# Tuning a nanobody against a DUF4326 protein

The target was a DUF4326 domain-containing protein from Candidatus Chloroploca, and the binder was a 115-residue nanobody (VHH).

Target sequence: MGQHRRITVVHQRAITAQPGDHYIGRPSPLGNPFVIGRDGTRAEVIARYRTWLQTHVAAGPGNRVYDELQRLRARAHQHPLRLVCWCAPLPCHGDVIAEVLRDGMPGSK

Starting nanobody: QVQLQESGGGLVQPGGSLRLSCAASGSISSLDAIGWYRQPPGKQREWVATIFIGGFIDYADSVKGRFAISRDNAKNTVYLQMNDLKPEDTAVYYCNAFRNKRASWGQGTQVTVSS

The site centred on a helical stretch of the target from Arg48 to Ala59, with loop residues such as Phe34 nearby. Numbering is sequential along each chain and follows no antibody scheme.

All structures and binding changes here were computed, and none was confirmed by measurement. Each round was built on, and compared with, the best design so far, called the parent sequence.

## Round 1: A33H and F56W

The short version for A33H with F56W: much worse predicted binding. The binder's Ala33 in CDR1 had grazed target Thr55, and its Phe56 in CDR2 had rested against target Arg48. The variant could not be placed reliably. Both replacements added bulk, so crowding was plausible, but neither could be blamed alone.

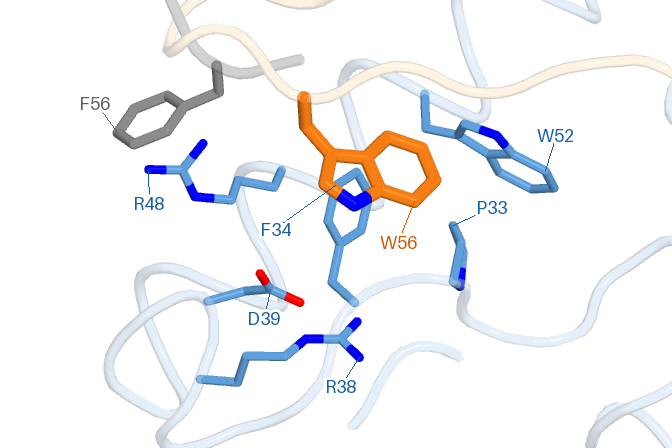
F56W near target Phe34, Arg48 and Trp52, with the old side chain gray, the new one orange and target residues blue. In every panel, a dashed line is a polar contact in that particular model; the text follows the consensus of the predictions, so the two can differ.

## Round 2: K101N

Binding was evaluated for K101N, which was predicted to hurt it. Lys101 in CDR3 had only brushed target Gln54 and Ala58, yet the shorter, neutral asparagine left the pose uncertain. Such light contacts did not explain the loss.

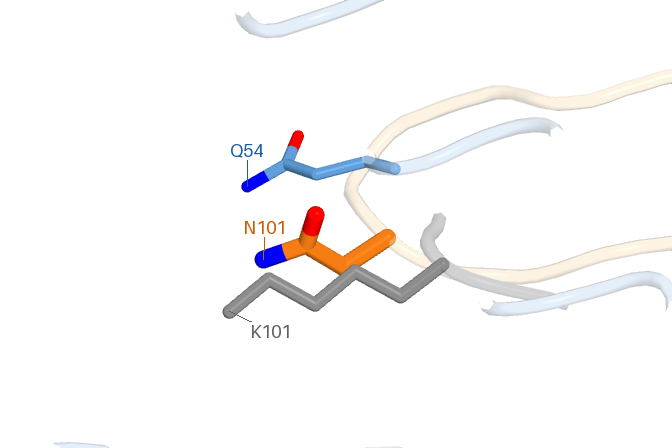
K101N beside target Gln54.

## Round 3: F52M and R102A

For the F52M and R102A variant, expected binding was on par with the parent sequence's. Methionine in CDR2 covered target Phe34, Thr51 and Trp52 just as phenylalanine had, suggesting that a flexible nonpolar chain could stand in for the ring. CDR3 position 102 had no stable contact either way, while binder Ala33 settled against target Thr55. The pair was not kept.

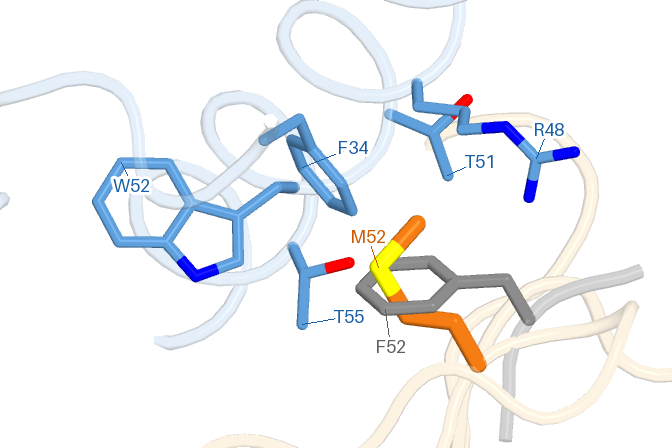
F52M among target Phe34, Thr51, Trp52 and Thr55.

## Round 4: F98I and A103S

In this binder, F98I with A103S greatly boosted predicted binding. In CDR3, Phe98 had lain against target Gln54, Thr55 and Ala58, whereas Ile98 met Thr51, Gln54 and Thr55. Position 103 went from packing against target Ala58 to skimming Gln54.

The whole pose moved. Binder Asp32 reached target Thr51, and framework Tyr37 met target Ala58 and hydrogen-bonded to the Thr55 backbone. Binder Arg45 and Trp105 lost contacts with target Ala59, and Phe56 left target Arg48. The compact isoleucine may have allowed a better seat on the helix, although the two replacements were not separated. Both entered the parent sequence.

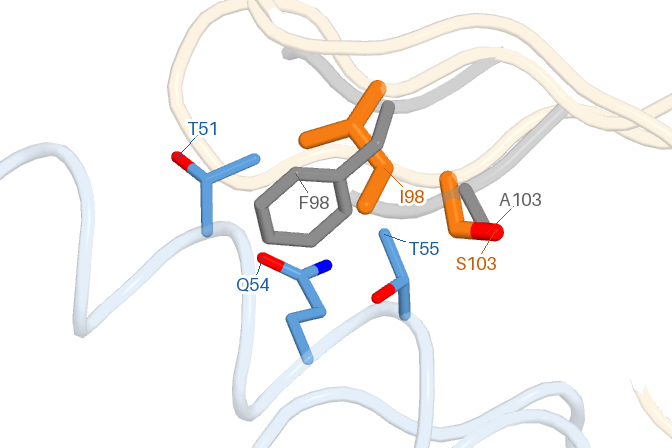
F98I and A103S near target Thr51, Gln54 and Thr55, with the old binder laid onto the new pose.

## Round 5: D32E

If tested, D32E would be expected to come out behind the parent sequence. Asp32 in CDR1 had fitted against target Thr51, which glutamate hardly reached. The charge was unchanged, so the extra methylene probably spoiled a fit suited to the shorter chain.

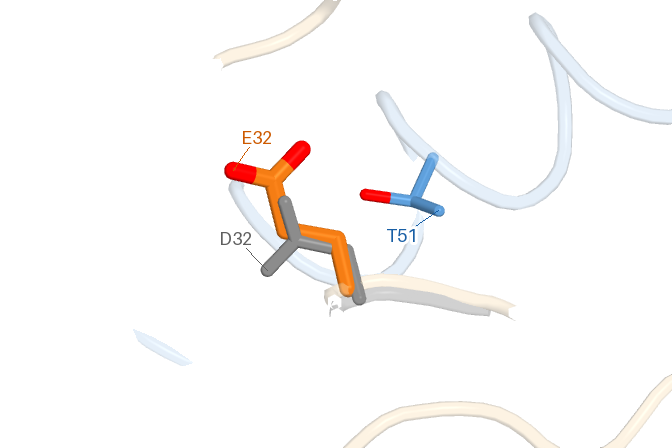
D32E next to target Thr51.

## Round 6: I98Q and S103Y

The predicted affinity of the I98Q and S103Y variant came out behind that of the parent sequence. Gln98 traded isoleucine's packing for a hydrogen bond to target Thr55, and Tyr103 bonded to the target's Gln54 backbone.

Elsewhere, binder Asp58 bonded to target Trp52 and Trp47 gained packing, while Tyr37, Lys101 and Trp105 each lost contact with part of the helix. Hydrogen bonds carry a cost in displaced water, and these apparently did not repay what was given up.

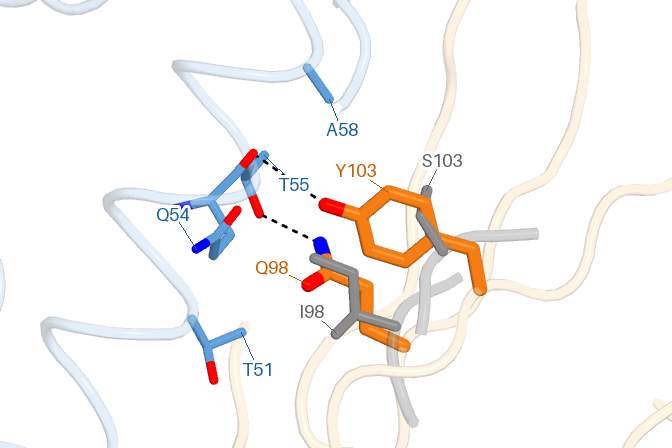
I98Q and S103Y near target Thr51, Gln54, Thr55 and Ala58.

## Round 7: S103V

The short version for S103V: far weaker predicted binding. Ser103 had made only glancing contact with target Gln54, and with valine no dependable pose emerged. That contact explained little, though a branched side chain might have crowded the site or altered the shape of CDR3.

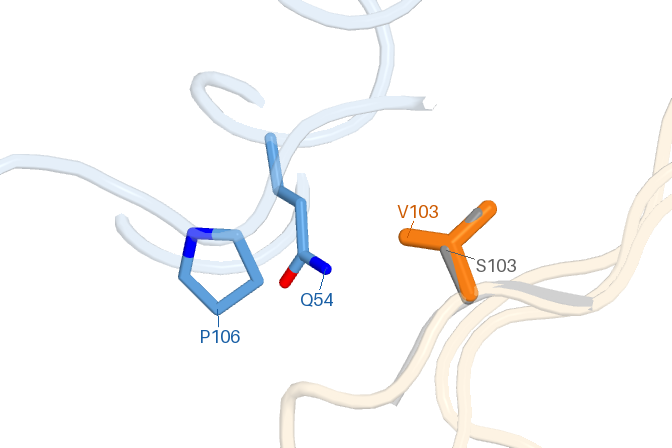
S103V near target Gln54 and Pro106, with the variant laid onto the earlier design's pose.

## Round 8: D32V

Binding was evaluated for D32V, which hurt it badly in the prediction. Asp32 had sat against target Thr51, while the valine variant had no trustworthy placement. Taken with D32E, this suggested that both the short length and the polar character of aspartate mattered.

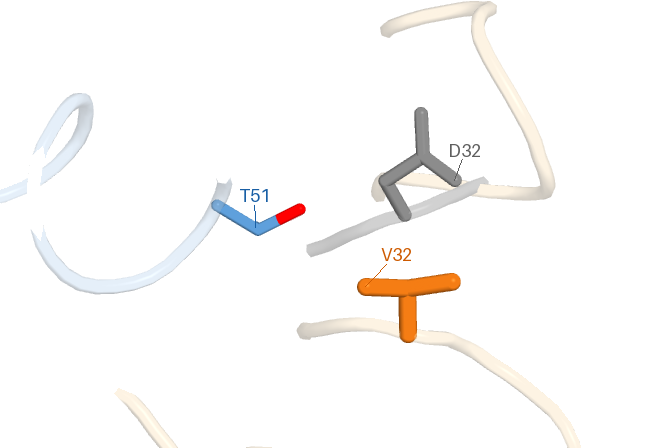
D32V beside target Thr51.

## Round 9: I98T and R102H

For I98T with R102H, expected binding was much weaker than the parent sequence's. Ile98 had covered target Thr51, Gln54 and Thr55, and Arg102 had just brushed Gln54. The new complex was too uncertain to read. Threonine kept the branching but offered less nonpolar surface, a plausible cost, though His102 may have contributed.

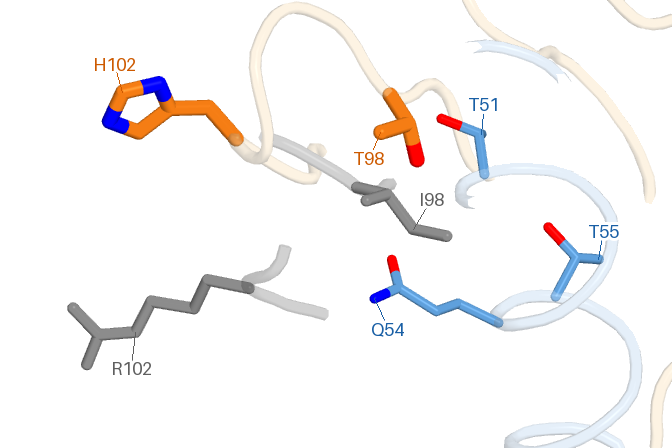
I98T and R102H near target Thr51, Gln54 and Thr55.

## Round 10: D32L and F52I

In this binder, D32L with F52I sharply reduced predicted binding. Binder Asp32 had contacted target Thr51, and binder Phe52 had spanned Thr51, Trp52 and Thr55. No convincing pose remained. A nonpolar residue at 32 had already fared poorly alone, so the result said little about isoleucine at 52.

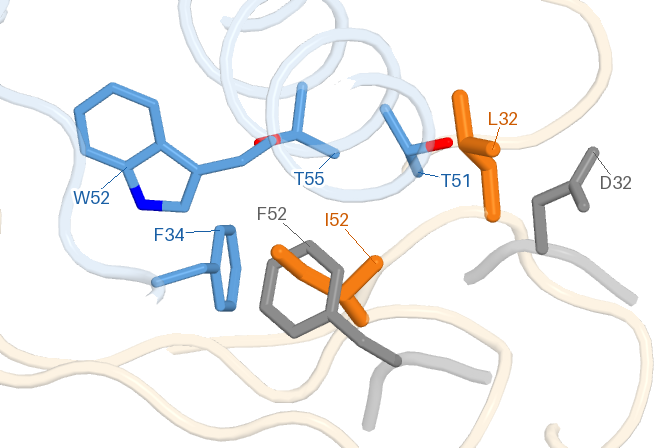
F52I and D32L near target Phe34, Thr51, Trp52 and Thr55.

## Round 11: D58E

If tested, D58E would be expected to come out ahead of the parent sequence. Asp58 in CDR2 had held no lasting contact in the parent, whereas Glu58 hydrogen-bonded to target Trp52 and His56. The extra methylene probably brought the carboxylate within comfortable reach of both rings' NH groups.

Binder Tyr37 and Thr50 also closed against target Thr55, while Trp105 left target Ala58. D58E joined F98I and A103S in the parent sequence.

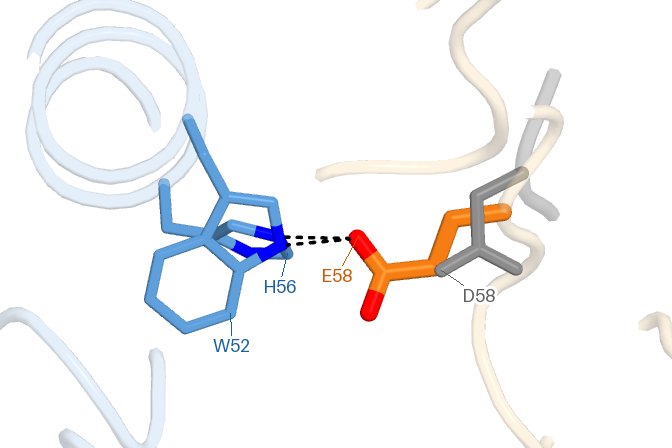
D58E with target Trp52 and His56.

## Round 12: F56L

The modelled affinity of the F56L variant fell behind that of the parent sequence. By this stage binder Phe56 lay against target Pro33 and Phe34, and leucine kept only Phe34. Flat aromatic rings pair well with proline and with each other, which may explain why leucine was a poorer match.

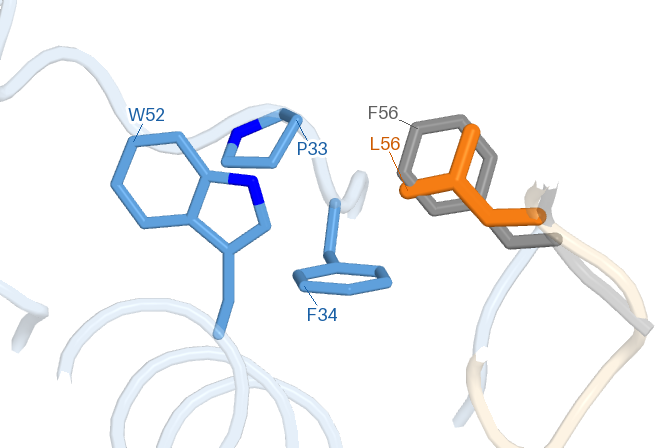
F56L near target Pro33, Phe34 and Trp52.

## Round 13: I98N

The short version for I98N: binding was predicted to be much worse. Ile98 had nestled against target Thr51 and Gln54, but asparagine made no persistent contact. Binder Tyr37 lost its packing with target Thr55, and Lys101 let go of target Arg50 and Gln54. This single replacement suggested that isoleucine's nonpolar bulk also steadied the surrounding interface.

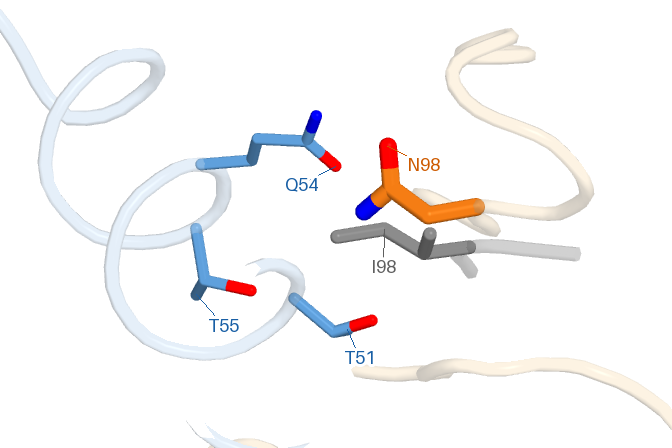
I98N near target Thr51, Gln54 and Thr55.

## Round 14: D32T and K101V

Binding was evaluated for D32T with K101V, and the prediction was a large loss. Thr32 only grazed target Thr51 and Thr55. Lys101 had lain along target Arg50, despite their like charges, and bonded to Gln54 through its backbone; Val101 merely skimmed target Ala58.

The pose shifted, with binder Tyr37 and Trp47 engaging target Asn63 and Tyr37 leaving Thr55 and Ala58. Any relief from charge repulsion seemed outweighed by the lost grip on the helix, though either replacement could have caused that.

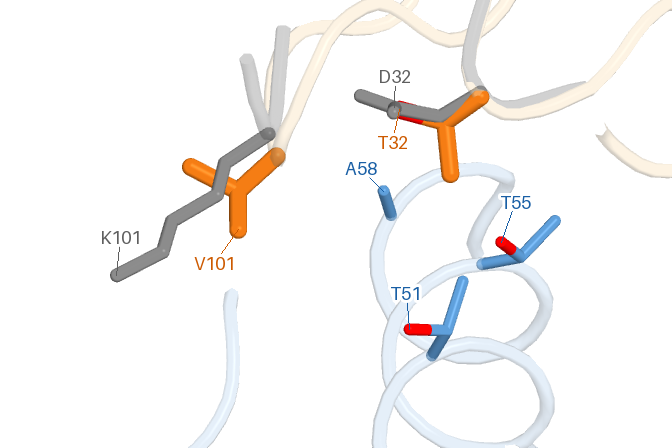
K101V and D32T near target Thr51, Thr55 and Ala58, with the old binder laid onto the new pose.

## Round 15: F56Y

For the F56Y variant, expected binding was about level with the parent sequence's. Tyrosine kept the ring against target Pro33 and Phe34, and its hydroxyl brought no evident benefit. Phe56 stayed.

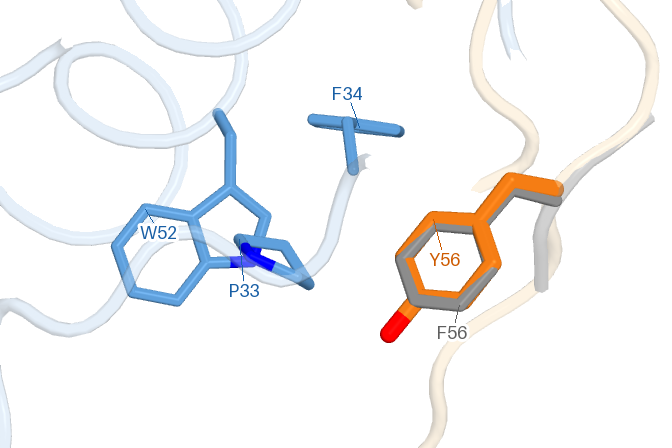
F56Y near target Pro33, Phe34 and Trp52.

## Round 16: I53F and F56L

In this binder, I53F with F56L reduced predicted binding. Ile53 in CDR2 had hardly touched target Arg48, while Phe53 pressed against both Asp39 and Arg48. Leu56 reached target Pro33 and Phe34 this time, and binder Trp47 and Phe52 gained packing. However, Tyr37 lost its hold on target Thr55 and Ala58, so the added contacts may have come at the centre's expense.

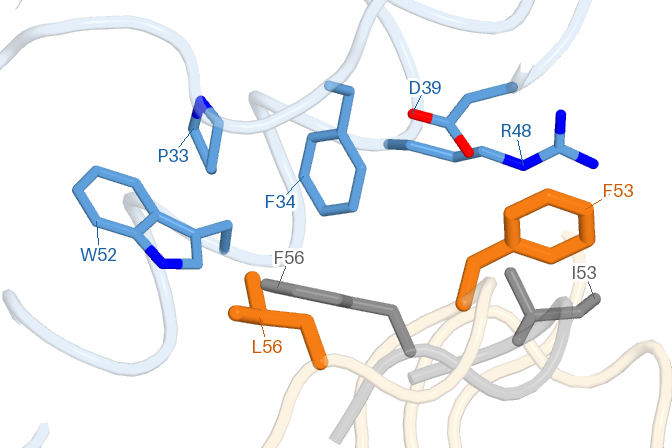
F56L and I53F near target Pro33, Phe34, Asp39 and Arg48.

## Round 17: G54S and E58L

If tested, G54S with E58L would be expected to land far behind the parent sequence. Gly54 in CDR2 had been in faint contact with target Arg48, and the variant could not be positioned with confidence. Leucine could not reproduce Glu58's hydrogen bonds to target Trp52 and His56, a likely cost, though serine may also have strained the loop.

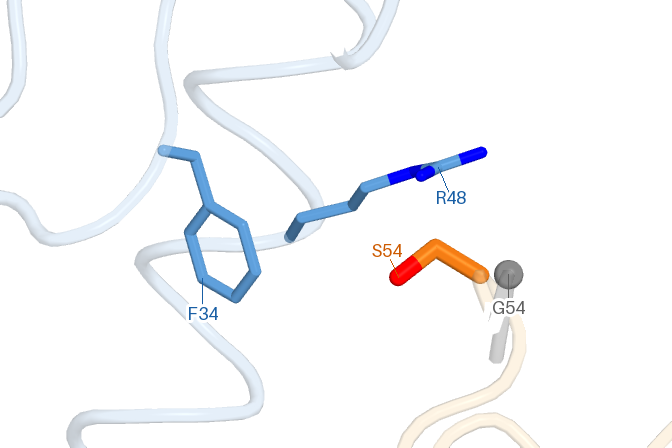
G54S near target Phe34 and Arg48, with the variant laid onto the earlier design's pose.

## Round 18: F56P and I98V

The predicted affinity of the F56P and I98V variant came out far below that of the parent sequence. Pro56 still met target Pro33 and Phe34, but Val98 gave up packing with Thr51 and Gln54 and only brushed Thr55. Binder Gly54 and Lys101 gained contacts, while Tyr37 and Arg45 lost some on the helix. Valine may have been too small, or proline may have reshaped CDR2.

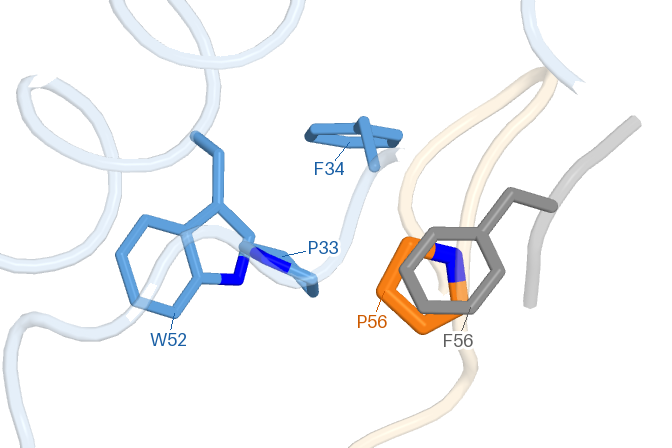
F56P near target Pro33, Phe34 and Trp52.

## What the predictions favor for this target

The best design came from round 11 and carried D58E, F98I and A103S. It was predicted to bind far better than the starting nanobody, with moderate confidence in the modelled interface.

Final sequence: QVQLQESGGGLVQPGGSLRLSCAASGSISSLDAIGWYRQPPGKQREWVATIFIGGFIEYADSVKGRFAISRDNAKNTVYLQMNDLKPEDTAVYYCNAIRNKRSSWGQGTQVTVSS

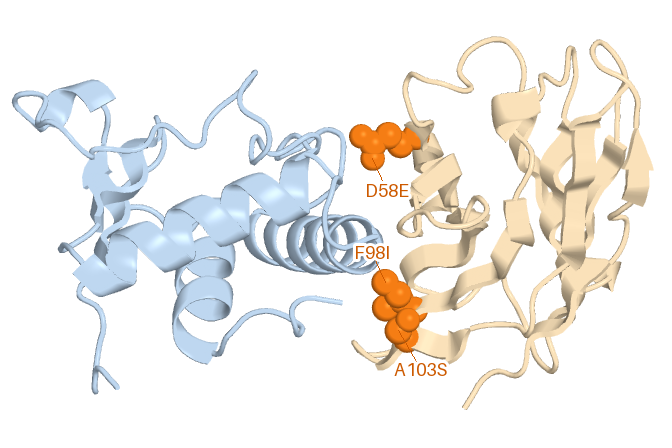
The whole final complex, with the target pale blue, the binder pale orange and side chains that differ from the start as orange spheres.

The predictions favored close packing along the target helix. Binder Ile98 covered target Thr51 and Gln54, while Phe52, Thr50 and Tyr37 gathered around target Thr55. Methionine appeared tolerable at 52, though only in the earlier pose. Framework Arg45 bonded to the target's Ala58 backbone, and Trp47 lay against target His56.

Around that core, they favored glutamate at binder position 58 to bond with target Trp52 and His56, and phenylalanine or tyrosine at 56 to cover target Pro33 and Phe34. Short Asp32, long Lys101 and small Ser103 outperformed the alternatives tried against them, although some of those came in pairs.

They argued against polar or smaller residues at 98, nonpolar or longer ones at 32, and bulk at 103. New contacts were no guarantee of progress, particularly when binder Tyr37 lost its grip on the helix.